# Fitting a helical minibinder to a phage connector protein

An isoleucine, branched and oily, sits between a glutamate and a serine on a helix of our target, a phage gp6-like head-tail connector protein. The surrounding site mixes hydrophobic side chains with threonines and arginines.

Target: MELYVTLEEVKKSIPGYVDYGKDDDRLTRLIKAAQSNLEKRLQRPLSDDGCLSDEGKLDEALRTAIIVKVATLYDTTSEISYARPYNTGIVEDLITPFIKFRGGSEV

Starting binder: SLETLRKMAASMNPDAQKELKDLANELVDADAKFRKAEEKKAKDDSDDAKKEAEKQYKNFQKAEDRFVNFLLDNQ

The two are predicted to dock like this:
């Protein structure tokens, strides 16, 4: 799969990001996931002329969407992946507001 | 951030919220197993410890991919 955003662009979009050279594989997987999902939603490949500017580059709005999605995915998965083994409440913390804020829908 | 994840979850129906919880639990579990394998590799550095750490890393990647794809599908 061709990547339409660079690792550098994505890393700059992540608040407080420090590059220790350990995330390139992970971020590449997140870029591919975001691009595949975008193609699924558009029901077309990102290489289609309708996704490209007159210069043949991916539309800037689509590029921005990919970058924002990857930054969000990195942030949310990092919150889950950095849970300490003895602090097992993080998943319960995720769902607690839904019990109260969803009008009686229970999970 | 955790707040971002909570906002995403709040827009989901109850079945999707249950799946999110299950996938998050699987990711937490896979992360813990990977960390344990890495700690053993750091102490042991045998070929068996390296192979186990690689196995648990691949399992962690699969759990992360499932979680990521679920979030993307439910935005």

The structures here are computed, and every verdict on binding is a prediction from a modelled interface rather than a measurement. Each trial makes substitutions in the incumbent, the best binder so far.

## Around the target's arginines

Problem: What does methionine in place of Gln17, in the binder's second helix, do?

Solution: It is predicted to impair binding. Gln17 only grazes the target's Arg102, and the variant cannot be docked with confidence, so contacts offer no explanation.

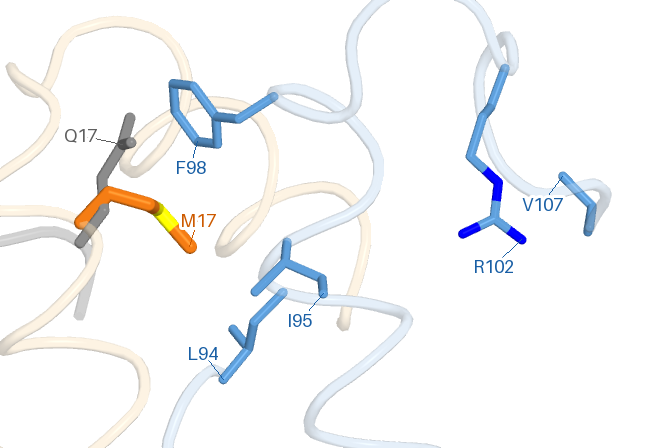
Methionine in place of Gln17 near target Phe98 and Arg102, with the old side chain gray, the new one orange and target residues blue. The close-ups each come from a single predicted structure, whose polar contacts are dashed; the text goes by what most predictions agree on, which may be fewer bonds.

Problem: How about proline in place of Glu64, in the third helix, with histidine in place of the terminal Gln75?

Solution: The modelled interface deteriorates. Glu64 forms salt bridges with target Arg26 and Arg29, while Gln75 hydrogen-bonds to target Lys69. The new pose is uncertain. Proline removes the charge and tends to disrupt helices, but either substitution could be responsible.

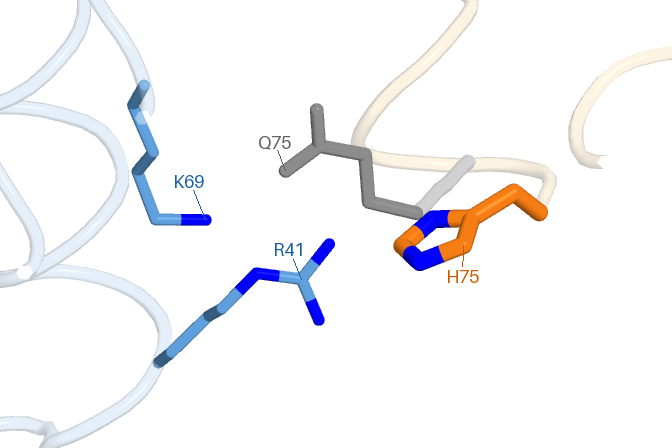
Histidine in place of Gln75, overlaid on the earlier pose, with target Arg41 and Lys69.

Problem: What follows from glutamine in place of loop residue Met12 and tryptophan in place of Gln61?

Solution: The pair is predicted to bind far worse. Met12's backbone hydrogen-bonds to target Arg102, and Gln61 rests against target Arg29. Tryptophan may be too bulky, though no reliable pose shows this.

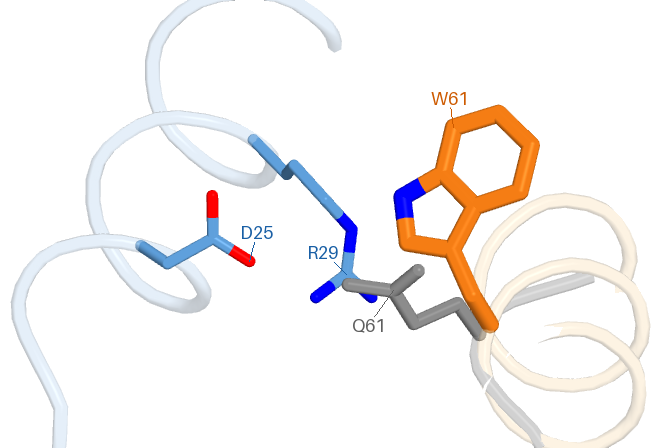
Tryptophan in place of Gln61, overlaid on the earlier pose, with target Asp25 and Arg29.

## The middle helix and its neighbours

Problem: What about valine in place of Met12 and isoleucine in place of Val28?

Solution: Predicted binding weakens sharply, with no trustworthy pose. Val28 only brushes target Ile80 and Val91. Both trials replacing Met12 fare badly, hinting that its side chain matters, but neither isolates it.

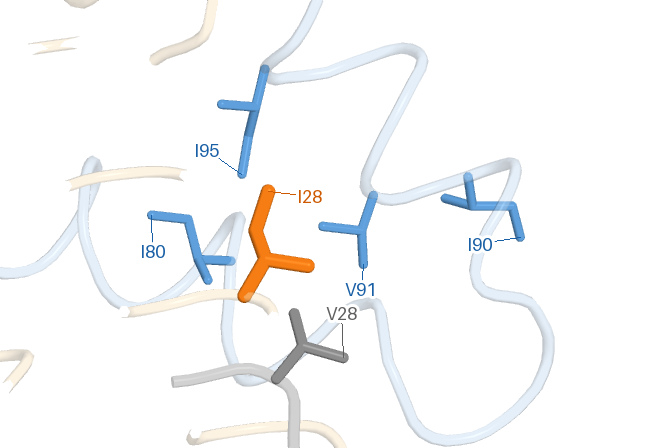
Isoleucine in place of Val28, with target Ile80, Ile90, Val91 and Ile95.

Problem: How does lysine in place of both Ala24 and Tyr57 fare?

Solution: This variant is predicted to bind worse, and its placement is unclear. Ala24 lightly touches target Ile80, Val91 and Leu94, oily surroundings that probably suit a charge poorly. Tyr57 merely skims target Asp25, but may share the blame.

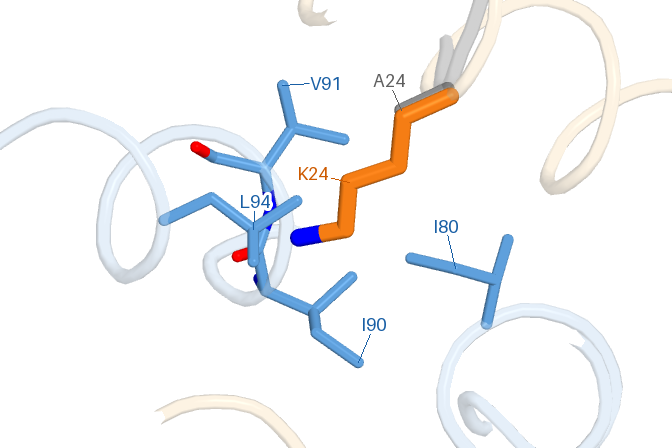
Lysine in place of Ala24, overlaid on the earlier pose, with target Ile80, Val91 and Leu94.

Problem: What happens with methionine in place of Gln61?

Solution: The modelled interface deteriorates, leaving no dependable pose. Like the earlier tryptophan, methionine lacks glutamine's amide, which may be a better neighbour for the target's Arg29.

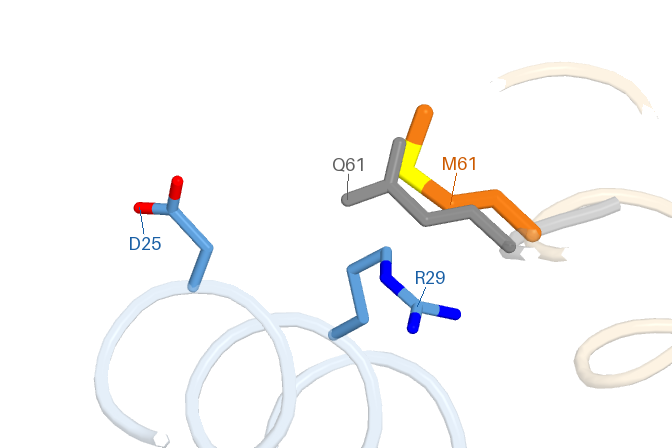
Methionine in place of Gln61, with target Asp25 and Arg29.

Problem: And isoleucine in place of Leu72, late in the third helix?

Solution: It is predicted to weaken binding. Leu72 nestles against target Ala33, Ala34, Asn37 and Leu73, its backbone hydrogen-bonding to Asn37 and Arg41. The variant's pose is unresolved, but branching closer to the backbone may spoil that fit.

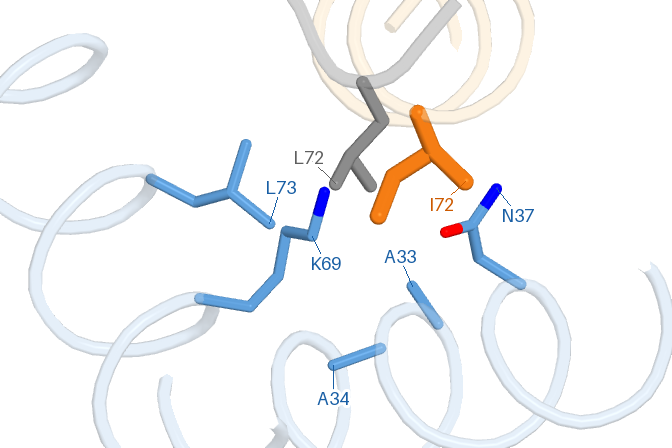
Isoleucine in place of Leu72, with target Ala33, Ala34, Asn37 and Leu73.

Problem: What does alanine in place of Arg35, in the second helix, do?

Solution: The binder is predicted to bind worse and has no clear pose. Arg35 makes only glancing contact with target Ser81, Tyr82 and Arg84, which leaves the loss unexplained.

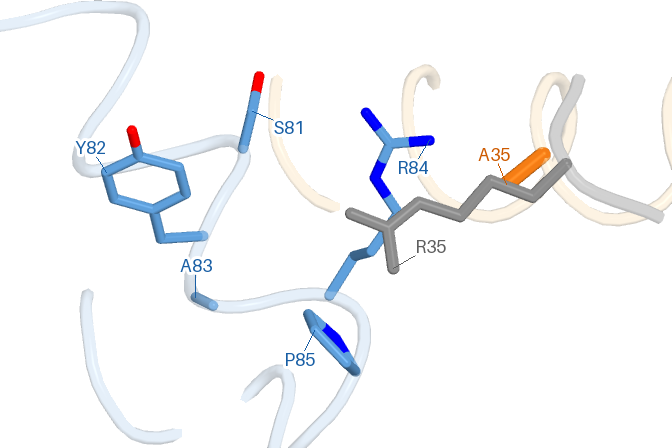
Alanine in place of Arg35, with target Ser81, Tyr82 and Arg84.

## The two ends of the interface

Problem: What comes of asparagine in place of Leu5, in the first helix, with glutamate in place of Gln17?

Solution: Together they are predicted to impair binding severely. Leu5 lies against target Thr76, Ile80 and Leu94, a patch that a small polar side chain would probably cover poorly. The pose is uncertain, and the glutamate may contribute too.

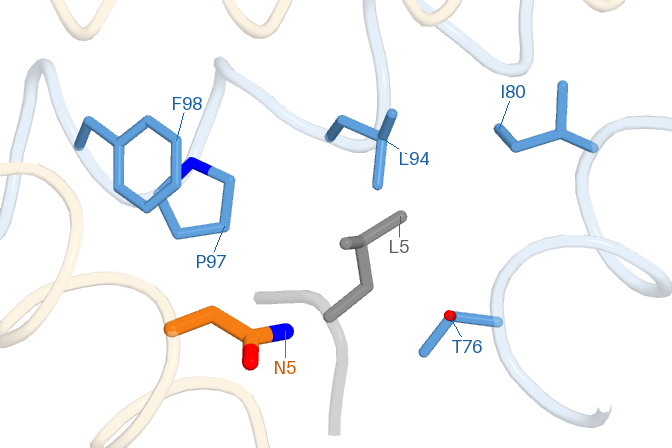
Asparagine in place of Leu5, overlaid on the earlier pose, with target Thr76, Ile80 and Leu94.

Problem: How about methionine in place of both Leu2 and Asn69?

Solution: The modelled interface deteriorates. Leu2, in the opening loop, leans on target Leu94, while Asn69 hardly reaches target Ala33. Without a credible new pose, the cause stays open.

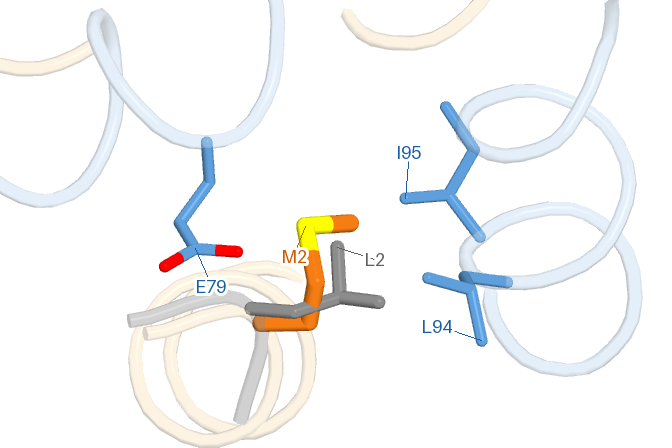
Methionine in place of Leu2, with target Glu79, Leu94 and Ile95.

Problem: What if alanine in place of Arg35 accompanies aspartate in place of Glu64?

Solution: This is predicted to weaken binding, again without a settled pose. Aspartate keeps the charge but has less reach toward target Arg26 and Arg29. The alanine is unfavorable by itself, however, so aspartate's effect is unknown.

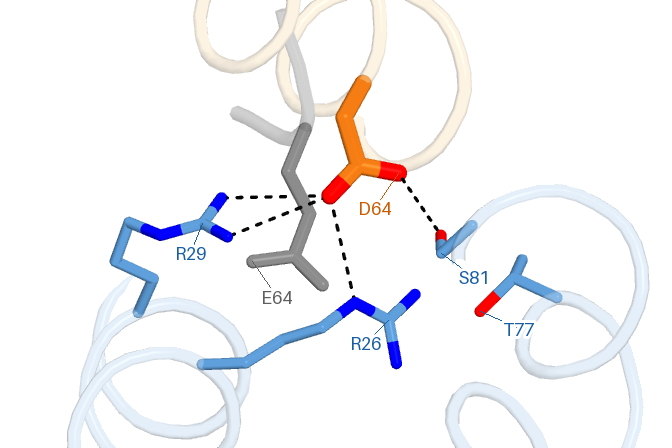
Aspartate in place of Glu64, with target Arg26 and Arg29.

Problem: What does phenylalanine in place of Leu2 do?

Solution: It is predicted to improve binding and becomes the incumbent. Where leucine met target Leu94, the ring lies across target Glu79, Ile80, Ala83 and Ile90, and that broader cover plausibly explains the gain. The backbones of binder Glu3 and Thr4 now hydrogen-bond to target Glu79. Some contacts go, including binder Ser1's hydrogen bond to target Asp75.

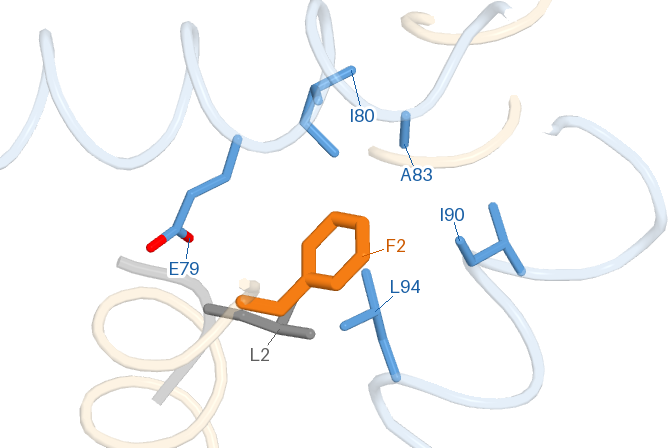
Phenylalanine in place of Leu2, with target Glu79, Ile80, Ala83 and Ile90.

## Around the target's Ile80 and Ser81

Problem: What about phenylalanine in place of Leu27 and alanine in place of Val28, both in the second helix?

Solution: The modelled interface improves greatly, and both substitutions join Phe2 in the incumbent. Leu27 touched target Ile80, whereas Phe27 also reaches target Thr77. Val28 had come to press on target Ile80 and Asn87, while Ala28 only skims Ile80 and Val91. The smaller residue may let the ring settle, but their contributions cannot be separated.

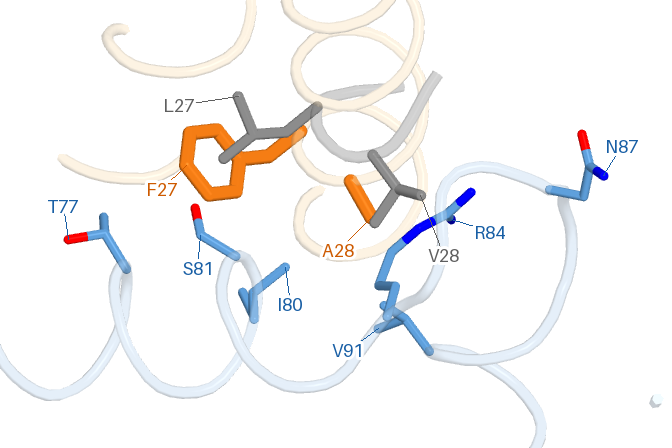
Phenylalanine in place of Leu27 and alanine in place of Val28, with target Thr77, Ile80, Asn87 and Val91.

Problem: How does histidine in place of Leu5 fare?

Solution: It is predicted to bind far worse. Histidine stays against target Thr76 and hydrogen-bonds to it, but loses leucine's contact with target Ile80 and its backbone bond to target Glu79. The pose shifts, and binder Phe2 also leaves Ile80. As with asparagine, polarity seems a poor substitute for hydrophobic packing.

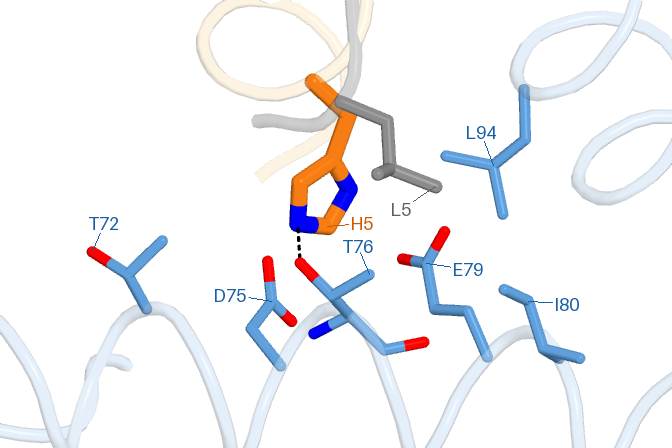
Histidine in place of Leu5, with target Thr76, Glu79 and Ile80.

Problem: What follows from leucine in place of Phe67, in the third helix?

Solution: Predicted binding weakens markedly. The ring covers target Thr76, Thr77 and Ile80, while leucine scarcely reaches the last two, probably leaving a gap. Salt bridges gained from binder Glu64 and Asp65 to target Arg26 and Arg29 do not compensate.

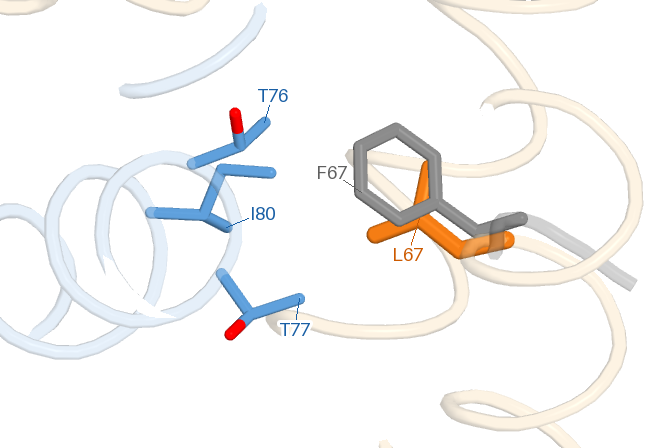
Leucine in place of Phe67, with target Thr76, Thr77 and Ile80.

Problem: And serine in place of Asp31, in the second helix?

Solution: The modelled interface deteriorates badly. Aspartate hardly touches target Ser81, whereas serine sits against it and hydrogen-bonds to both its side chain and backbone. Yet binder Glu3 and Thr4 lose their backbone bonds to target Glu79, suggesting that the local gain costs the fit elsewhere.

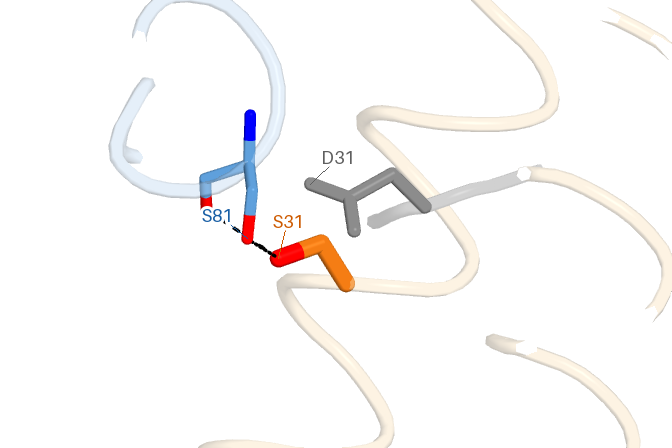
Serine in place of Asp31, with target Ser81.

Problem: What does lysine in place of Asn25, on the same helix, do?

Solution: Predicted binding is essentially unchanged, and the incumbent stays. Asn25 just grazes target Val91 and Glu92, and lysine finds no lasting contact, even with that glutamate nearby.

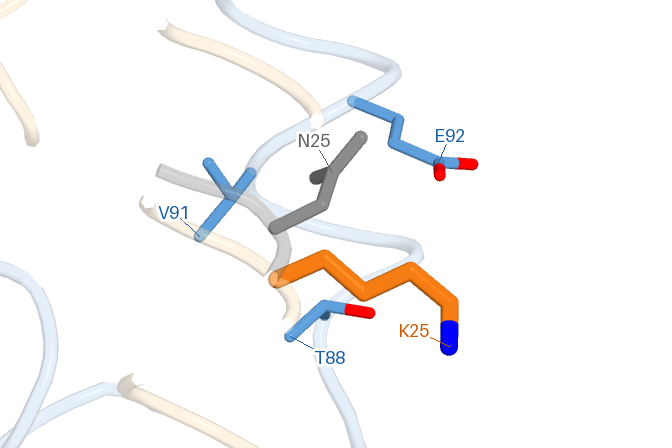
Lysine in place of Asn25, with target Thr88, Val91 and Glu92.

## The whole interface

The best design carries Phe2, Phe27 and Ala28. It docks confidently in the model and is predicted to bind far better than the starting binder.

Final binder: SFETLRKMAASMNPDAQKELKDLANEFADADAKFRKAEEKKAKDDSDDAKKEAEKQYKNFQKAEDRFVNFLLDNQ

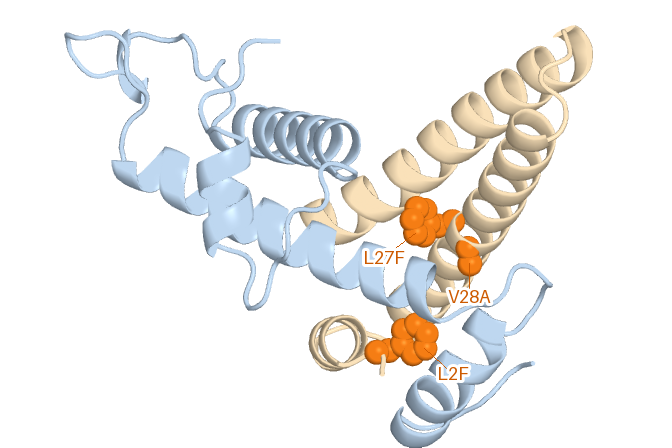
The final complex, with the target pale blue, the binder pale orange and side chains that differ from the start as orange spheres.

The predictions favor hydrophobic cover over the target's Ile80 and neighbouring Thr76 and Thr77. That means phenylalanine at binder positions 2 and 67, leucine at 5, and phenylalanine at 27 paired with alanine at 28. Further along, they favor binder Leu72 against target Ala33, Ala34 and Leu73.

Around the edges, they favor keeping binder Gln61 and Glu64 beside target Arg29, along with Asp31 and Arg35, the latter now hydrogen-bonded to the backbone of target Ser81. They argue against polar residues at binder position 5, a smaller side chain at 67, and local hydrogen bonds that cost the first helix its hold on target Glu79.